Student: The target is a bacterial mRNA interferase, and the site mixes hydrophobic side chains on strands with loops bearing both kinds of charge. How does a nanobody satisfy greasy and charged chemistry at once?

The target is: MNIKRGDIYYADLSPVVGSEQGGVRPVLIIQNDIGNRYSPTVIAAAITSRSTKANLPTHIRLMANESGLAKDSVVLLEQIRTIDKRRLKERMGSLDLGEMGKVDEALSISFGLGVEHNSIT

The starting nanobody is: QVQLVESGGGLAQAGGSLRLSCAASGRINDRYIVAWFRQPPGKEREFVAAGPWSFGSTYYADSVKGRFTISRDNAKNTVYLQMNSLKPEDTAVYYCAAVEWGAITDSDDYDYWGQGTQVTVSS

Folding the sequences together gives this model.
């Protein structure tokens, strides 16, 4: 399995507790490629095709006509998990560099990174 | 568009077998995930099994693992659910559903639904 950052896989996220995103669903690989090559685990963010009622700055929209996905989707950068590679199923595609740039910004927000940069505006 | 028609339901004895079919009108390509859901009497619809999709992937609810097998015949545009070792608690209306993209086990993500076929398992 040649897993790369920006890849989209189906993954089994069960079991879960409470508000965690569960079940077999698409996930975005956000771990760096050194980790992707050498670790038994990856870091992934859940993807949903349902409309979200919350409009969080950590939600990245993927438009079907731009991303190659069958439906408009949202990457939930607040729903991040370390998962064993054995939870991954099929690779369904990948995001391009522009899309990953938006993901990187949302990850910084989710983790509170670059706070001094964000506060200058 | 995809239209789905289930068949093969009926009455079975505990320990018996049934095979459900889900025939699709229109082409189900490799991107479609086909799943079976069931609604037991007085209960909410629940996931049963999904697949096979890309490279033969399948997924089963814990309650049916080892007893039910999902398969696809692309030449006939049909997905099957072989149900063995049936139990009275398998009694439900069984629905076939299809989606190109989404959470496999979440009925709300599925775009196309059949009308359902009744399965009744007597003790």

Tutor: Each trial tests that against the incumbent, the best design so far. Structures and outcomes alike are computed, so every verdict rests on prediction rather than an assay. Numbering runs sequentially along each chain, with no antibody scheme.

Student: Characterise the effect of D109F, in the binder's CDR3, on binding.

Tutor: Very unfavourable: predicted binding suffers greatly. D109 forms a salt bridge with target R50 and a backbone hydrogen bond to target K71. Phenylalanine yields no reliable pose, plausibly because it cannot pair with the arginine's charge.

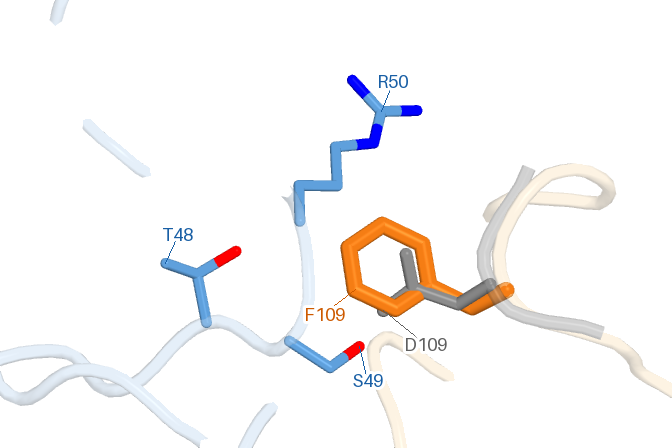
D109F beside target T48, S49 and R50, with the old side chain gray, the new one orange and target residues blue. These views use one predicted model apiece and draw its polar contacts as dashes; a bond that most other predictions lack is treated as absent in the text.

Student: Comment on whether W101Y, also in CDR3, favours or disfavours binding.

Tutor: It disfavours predicted binding. W101 lies against target I8, Y10, P26, L69, K71 and M92 and hydrogen-bonds to S73. With tyrosine the placement is uncertain; its smaller ring probably cannot cover this largely hydrophobic patch as the indole does.

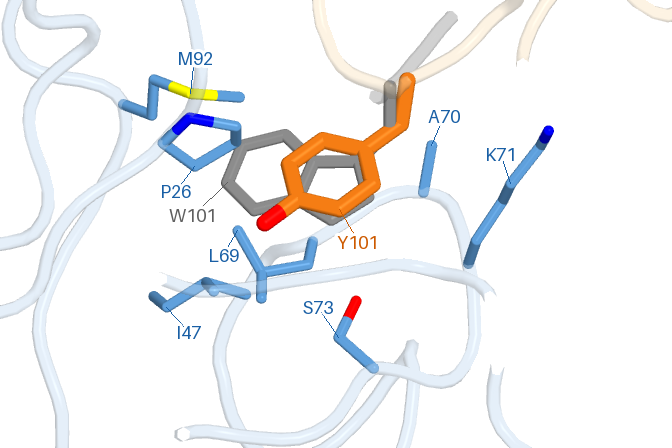
W101Y among target P26, L69, K71, S73 and M92.

Student: Does F55H with S107W weaken binding?

Tutor: No, predicted binding looks about the same, and the incumbent stays. In CDR2, F55 rests on target E90, whereas histidine finds no steady partner. CDR3 position 107 has none before or after. Binder W101 also loses contact with target Y10, at no evident net cost.

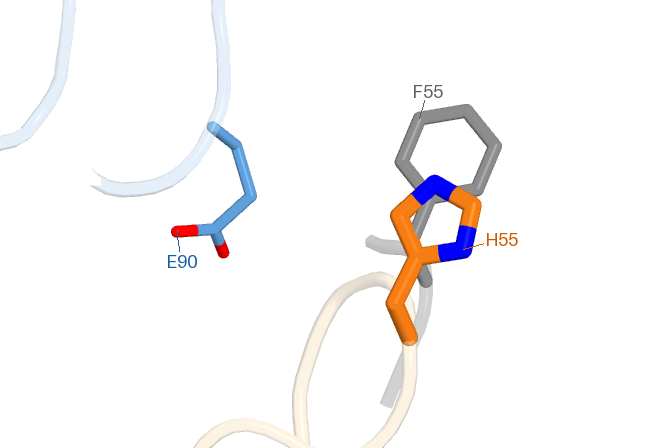
F55H near target E90.

Student: I'm curious whether D111G leaves the target bound more firmly than the incumbent does.

Tutor: No, less firmly, by prediction. Glycine removes this CDR3 residue's salt bridge to target K71, and no dependable pose emerges. The lost charge may be responsible, as may a floppier loop.

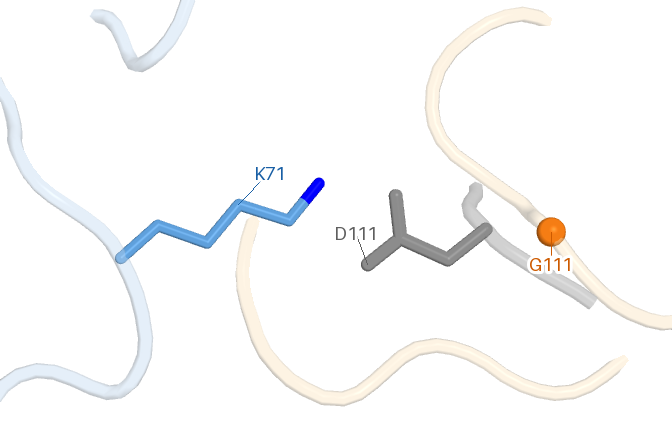
D111G near target K71.

Student: Is binding gained or reduced with T105I?

Tutor: Sharply reduced, in the model. T105, in CDR3, sits against target V24, and the variant cannot be placed with confidence. Isoleucine would seem to suit a valine neighbour, so I infer that threonine's small size or hydroxyl matters more than added grease.

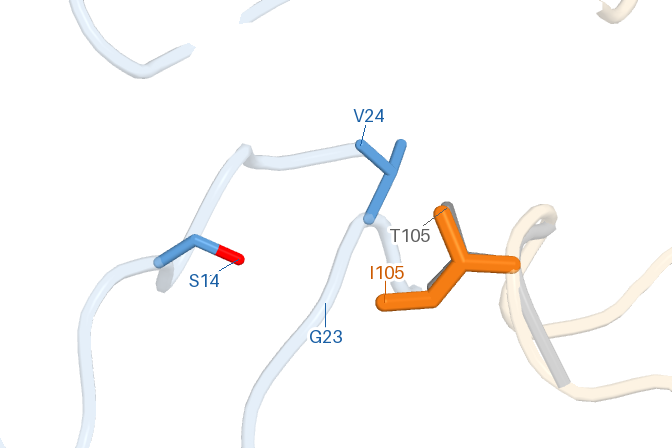
T105I laid onto the earlier design's pose, near target S14, G23 and V24.

Student: How would you characterise S54N together with A103V?

Tutor: Favourable: predicted binding improves, and both changes enter the incumbent. In CDR2, S54 leans on target E90, while asparagine only grazes E90 and M92. In CDR3, valine keeps alanine's contact with target R25, perhaps covering more of its aliphatic stem. Binder D108 loses a backbone hydrogen bond to target R50. Neither change can be credited alone.

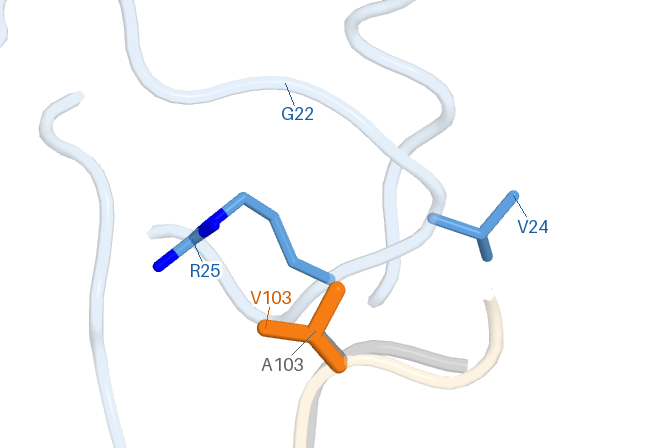
A103V beside target G22, V24 and R25.

Student: Does pairing I104L with T105N favour or disfavour binding?

Tutor: It disfavours modelled binding. Leucine preserves this CDR3 position's contacts with target Y10 and V24, including a backbone-to-backbone hydrogen bond with V24. In the incumbent, T105 both touches V24 and hydrogen-bonds to its backbone; asparagine merely brushes target G23 and V24. Binder W101 trades target Y10 and S73 for I47 and T48, and binder W53 gains target K89. Losing threonine is a plausible cause, though the trial doesn't isolate it.

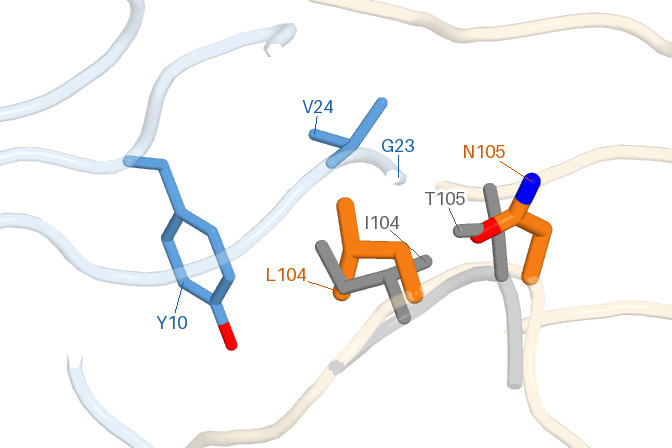
I104L and T105N beside target Y10, G23 and V24.

Student: Does W101R with V103A weaken binding?

Tutor: Yes, severely, according to the prediction, and no trustworthy pose remains. Arginine brings charge where tryptophan covers target P26, L69, M92 and their neighbours, while alanine offers target R25 less surface than valine. Either could contribute.

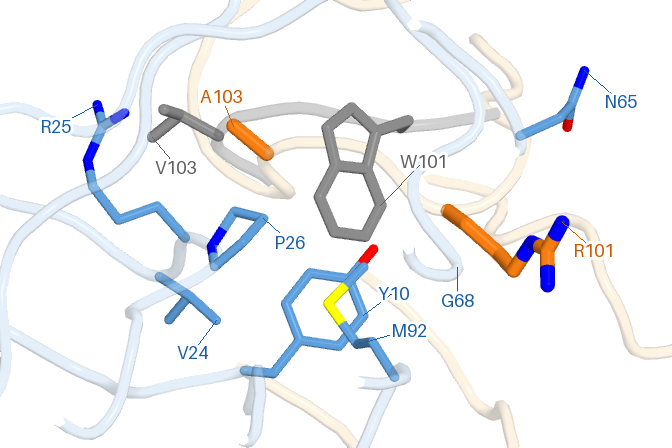
W101R and V103A among target Y10, R25, P26, G68 and M92.

Student: I wonder whether I104E holds the target more firmly.

Tutor: No, far less firmly, as modelled. Isoleucine nestles against target Y10 and V24, whereas the glutamate variant has no settled pose. Burying a carboxylate there probably costs too much lost hydration.

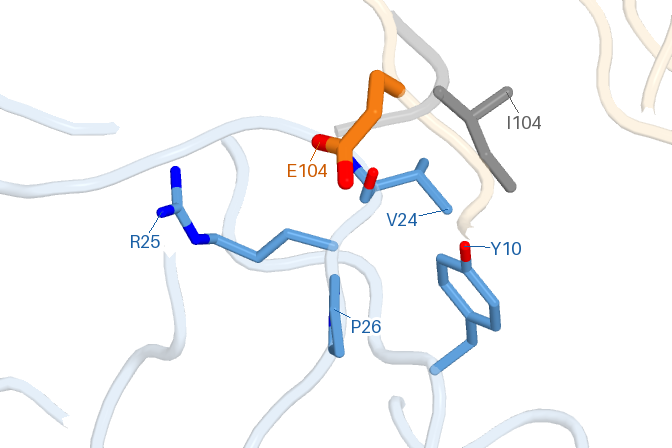
I104E laid onto the earlier design's pose, near target Y10, V24, R25 and P26.

Student: Is binding gained or reduced with Y59W, in CDR2?

Tutor: Gained, by prediction, so W59 joins the incumbent. Both rings lie against target V24 and K89, but the broader indole may cover the valine and the lysine's stem better. Nearby, binder W53 picks up target M92, and binder N54 settles against target E90.

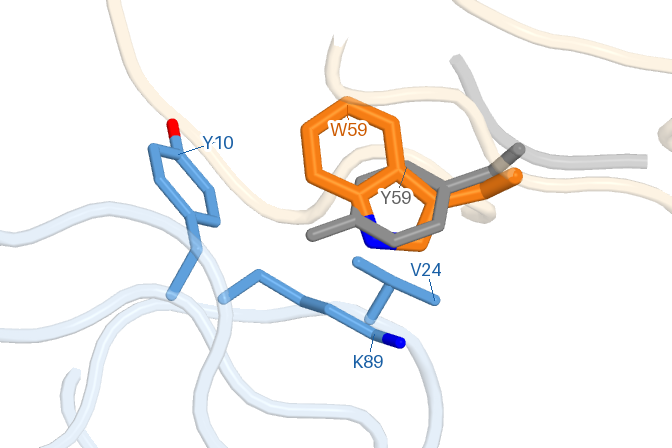
Y59W beside target Y10, V24 and K89.

Student: Characterise the effect of W101P.

Tutor: Very unfavourable: computed binding suffers badly, with no reliable pose. Proline can supply neither tryptophan's broad hydrophobic face nor its hydrogen bond to target S73, and it may distort CDR3.

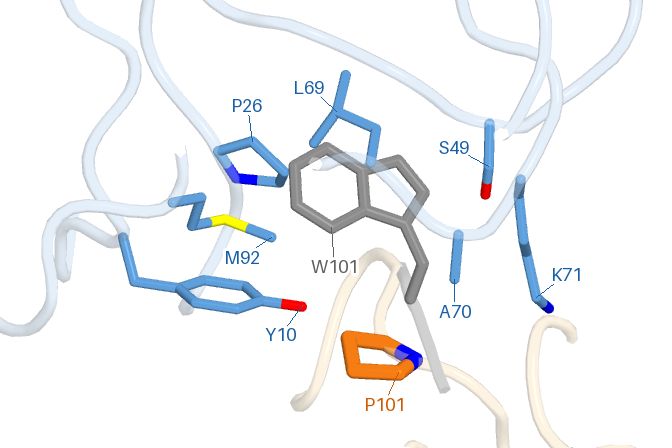
W101P among target Y10, P26, L69, K71 and M92.

Student: Comment on whether V103W favours or disfavours binding.

Tutor: It strongly disfavours predicted binding. Valine fits against target R25, but tryptophan leaves the complex uncertain. Since alanine and valine are both accommodated, the likely problem is bulk.

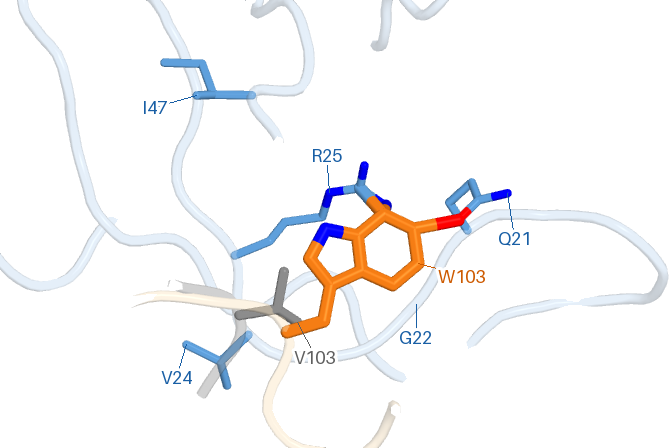
V103W near target Q21, G22, V24, R25 and I47.

Student: Does I104P with D106E weaken binding?

Tutor: Yes, greatly, in the model, which finds no convincing pose. Proline lacks a backbone NH and could disrupt the pairing with target V24, along with isoleucine's contact with target Y10. D106, also in CDR3, only skims target R50, so I suspect proline, but the changes aren't separated.

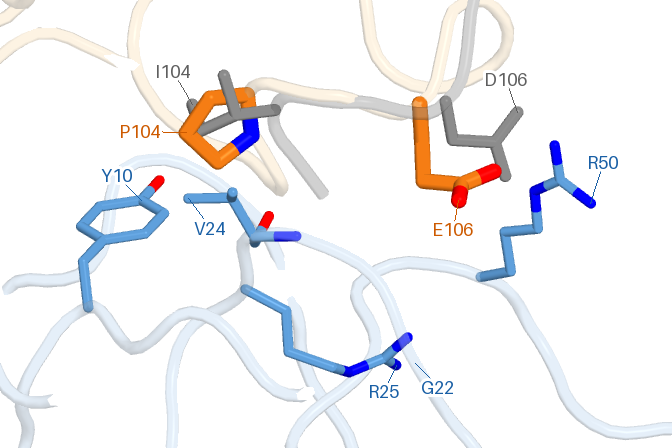
I104P and D106E laid onto the earlier design's pose, near target Y10, V24 and R50.

Student: I'm curious whether I33A with P52R leaves the target bound more firmly.

Tutor: Yes, more firmly, by prediction, and both are carried forward. In CDR1, alanine gives up isoleucine's contact with target Y10. In CDR2, where proline has no steady partner, arginine reaches target Y10, E90 and M92 and forms a salt bridge with E90. Binder W53 loses those same three contacts. Alanine may make room for arginine, though this trial cannot divide the credit.

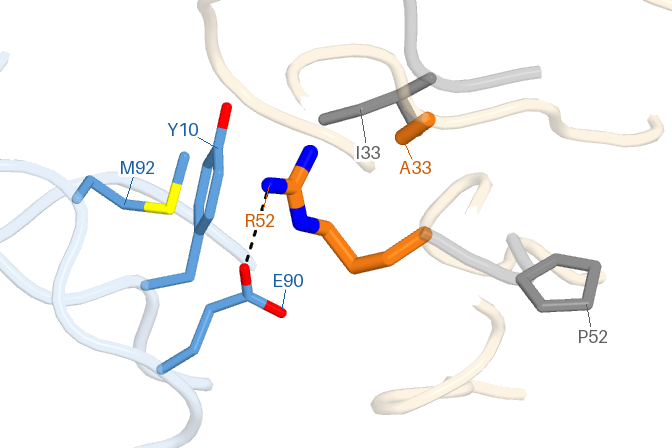
P52R and I33A beside target Y10, E90 and M92.

Student: Is binding gained or reduced with W101R alone, on this incumbent?

Tutor: Reduced, as computed. Tryptophan here touches target P26, L69 and M92 and hydrogen-bonds to S73 and, through its backbone, K71. Arginine keeps only M92 of these, while bonding to the backbones of target G68 and M92. Binder R52 loses target Y10 and M92, and binder D109 gains packing against K71. The new polar bonds apparently don't repay the lost hydrophobic cover.

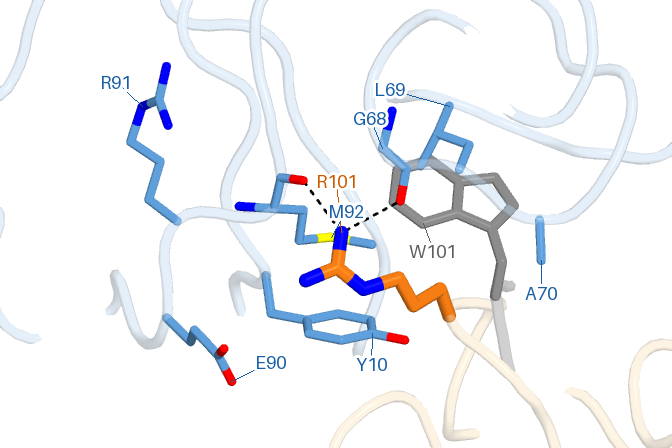
W101R among target Y10, G68, L69 and M92.

Student: How would you characterise R52N?

Tutor: Unfavourable: predicted binding suffers. Asparagine hydrogen-bonds to target E90 but loses the salt bridge and the contacts with target Y10 and M92, although binder W101 gains target A70 and K71. With A33 unchanged, this suggests that arginine's reach and charge contribute in their own right.

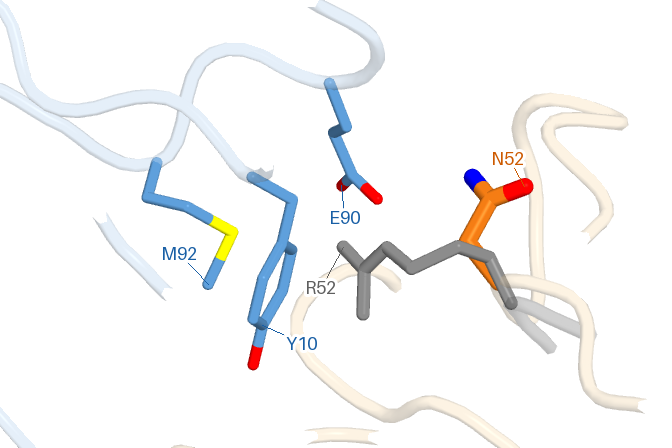
R52N beside target Y10, E90 and M92.

Student: Where does that leave the design?

Tutor: The overall best carries I33A, P52R, S54N, Y59W and A103V. It is predicted to bind far better than the start, with a confidently modelled interface.

Its sequence is: QVQLVESGGGLAQAGGSLRLSCAASGRINDRYAVAWFRQPPGKEREFVAAGRWNFGSTWYADSVKGRFTISRDNAKNTVYLQMNSLKPEDTAVYYCAAVEWGVITDSDDYDYWGQGTQVTVSS

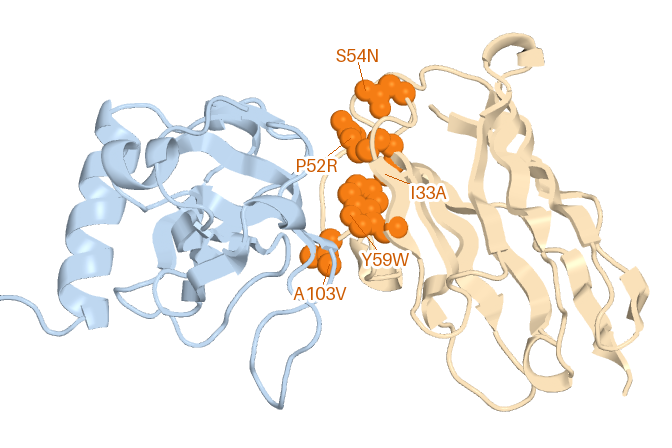
The whole final complex, with the target pale blue, the binder pale orange and side chains that differ from the start as orange spheres.

Student: What does this target want from a binder?

Tutor: The predictions favour a CDR3 with a hydrophobic centre and polar edges. That means tryptophan at 101 over target P26, L69 and M92, a compact valine at 103 against target R25, an aliphatic residue at 104 on target Y10 and V24, and threonine at 105 bonding to V24's backbone. Aspartates suit 109 and 111: in the final model, the first hydrogen-bonds to target S49 and K71, and the second forms a salt bridge with K71.

In CDR2, they favour arginine at 52 facing target E90, accompanied by alanine at CDR1 position 33, and tryptophan at 59 over target V24 and K89. Binder positions 55 and 107 look tolerant, on the evidence of one paired trial. The predictions argue against replacing W101, putting great bulk at 103, charge or proline at 104, swapping T105 for a larger residue, or removing the charges at 52, 109 and 111.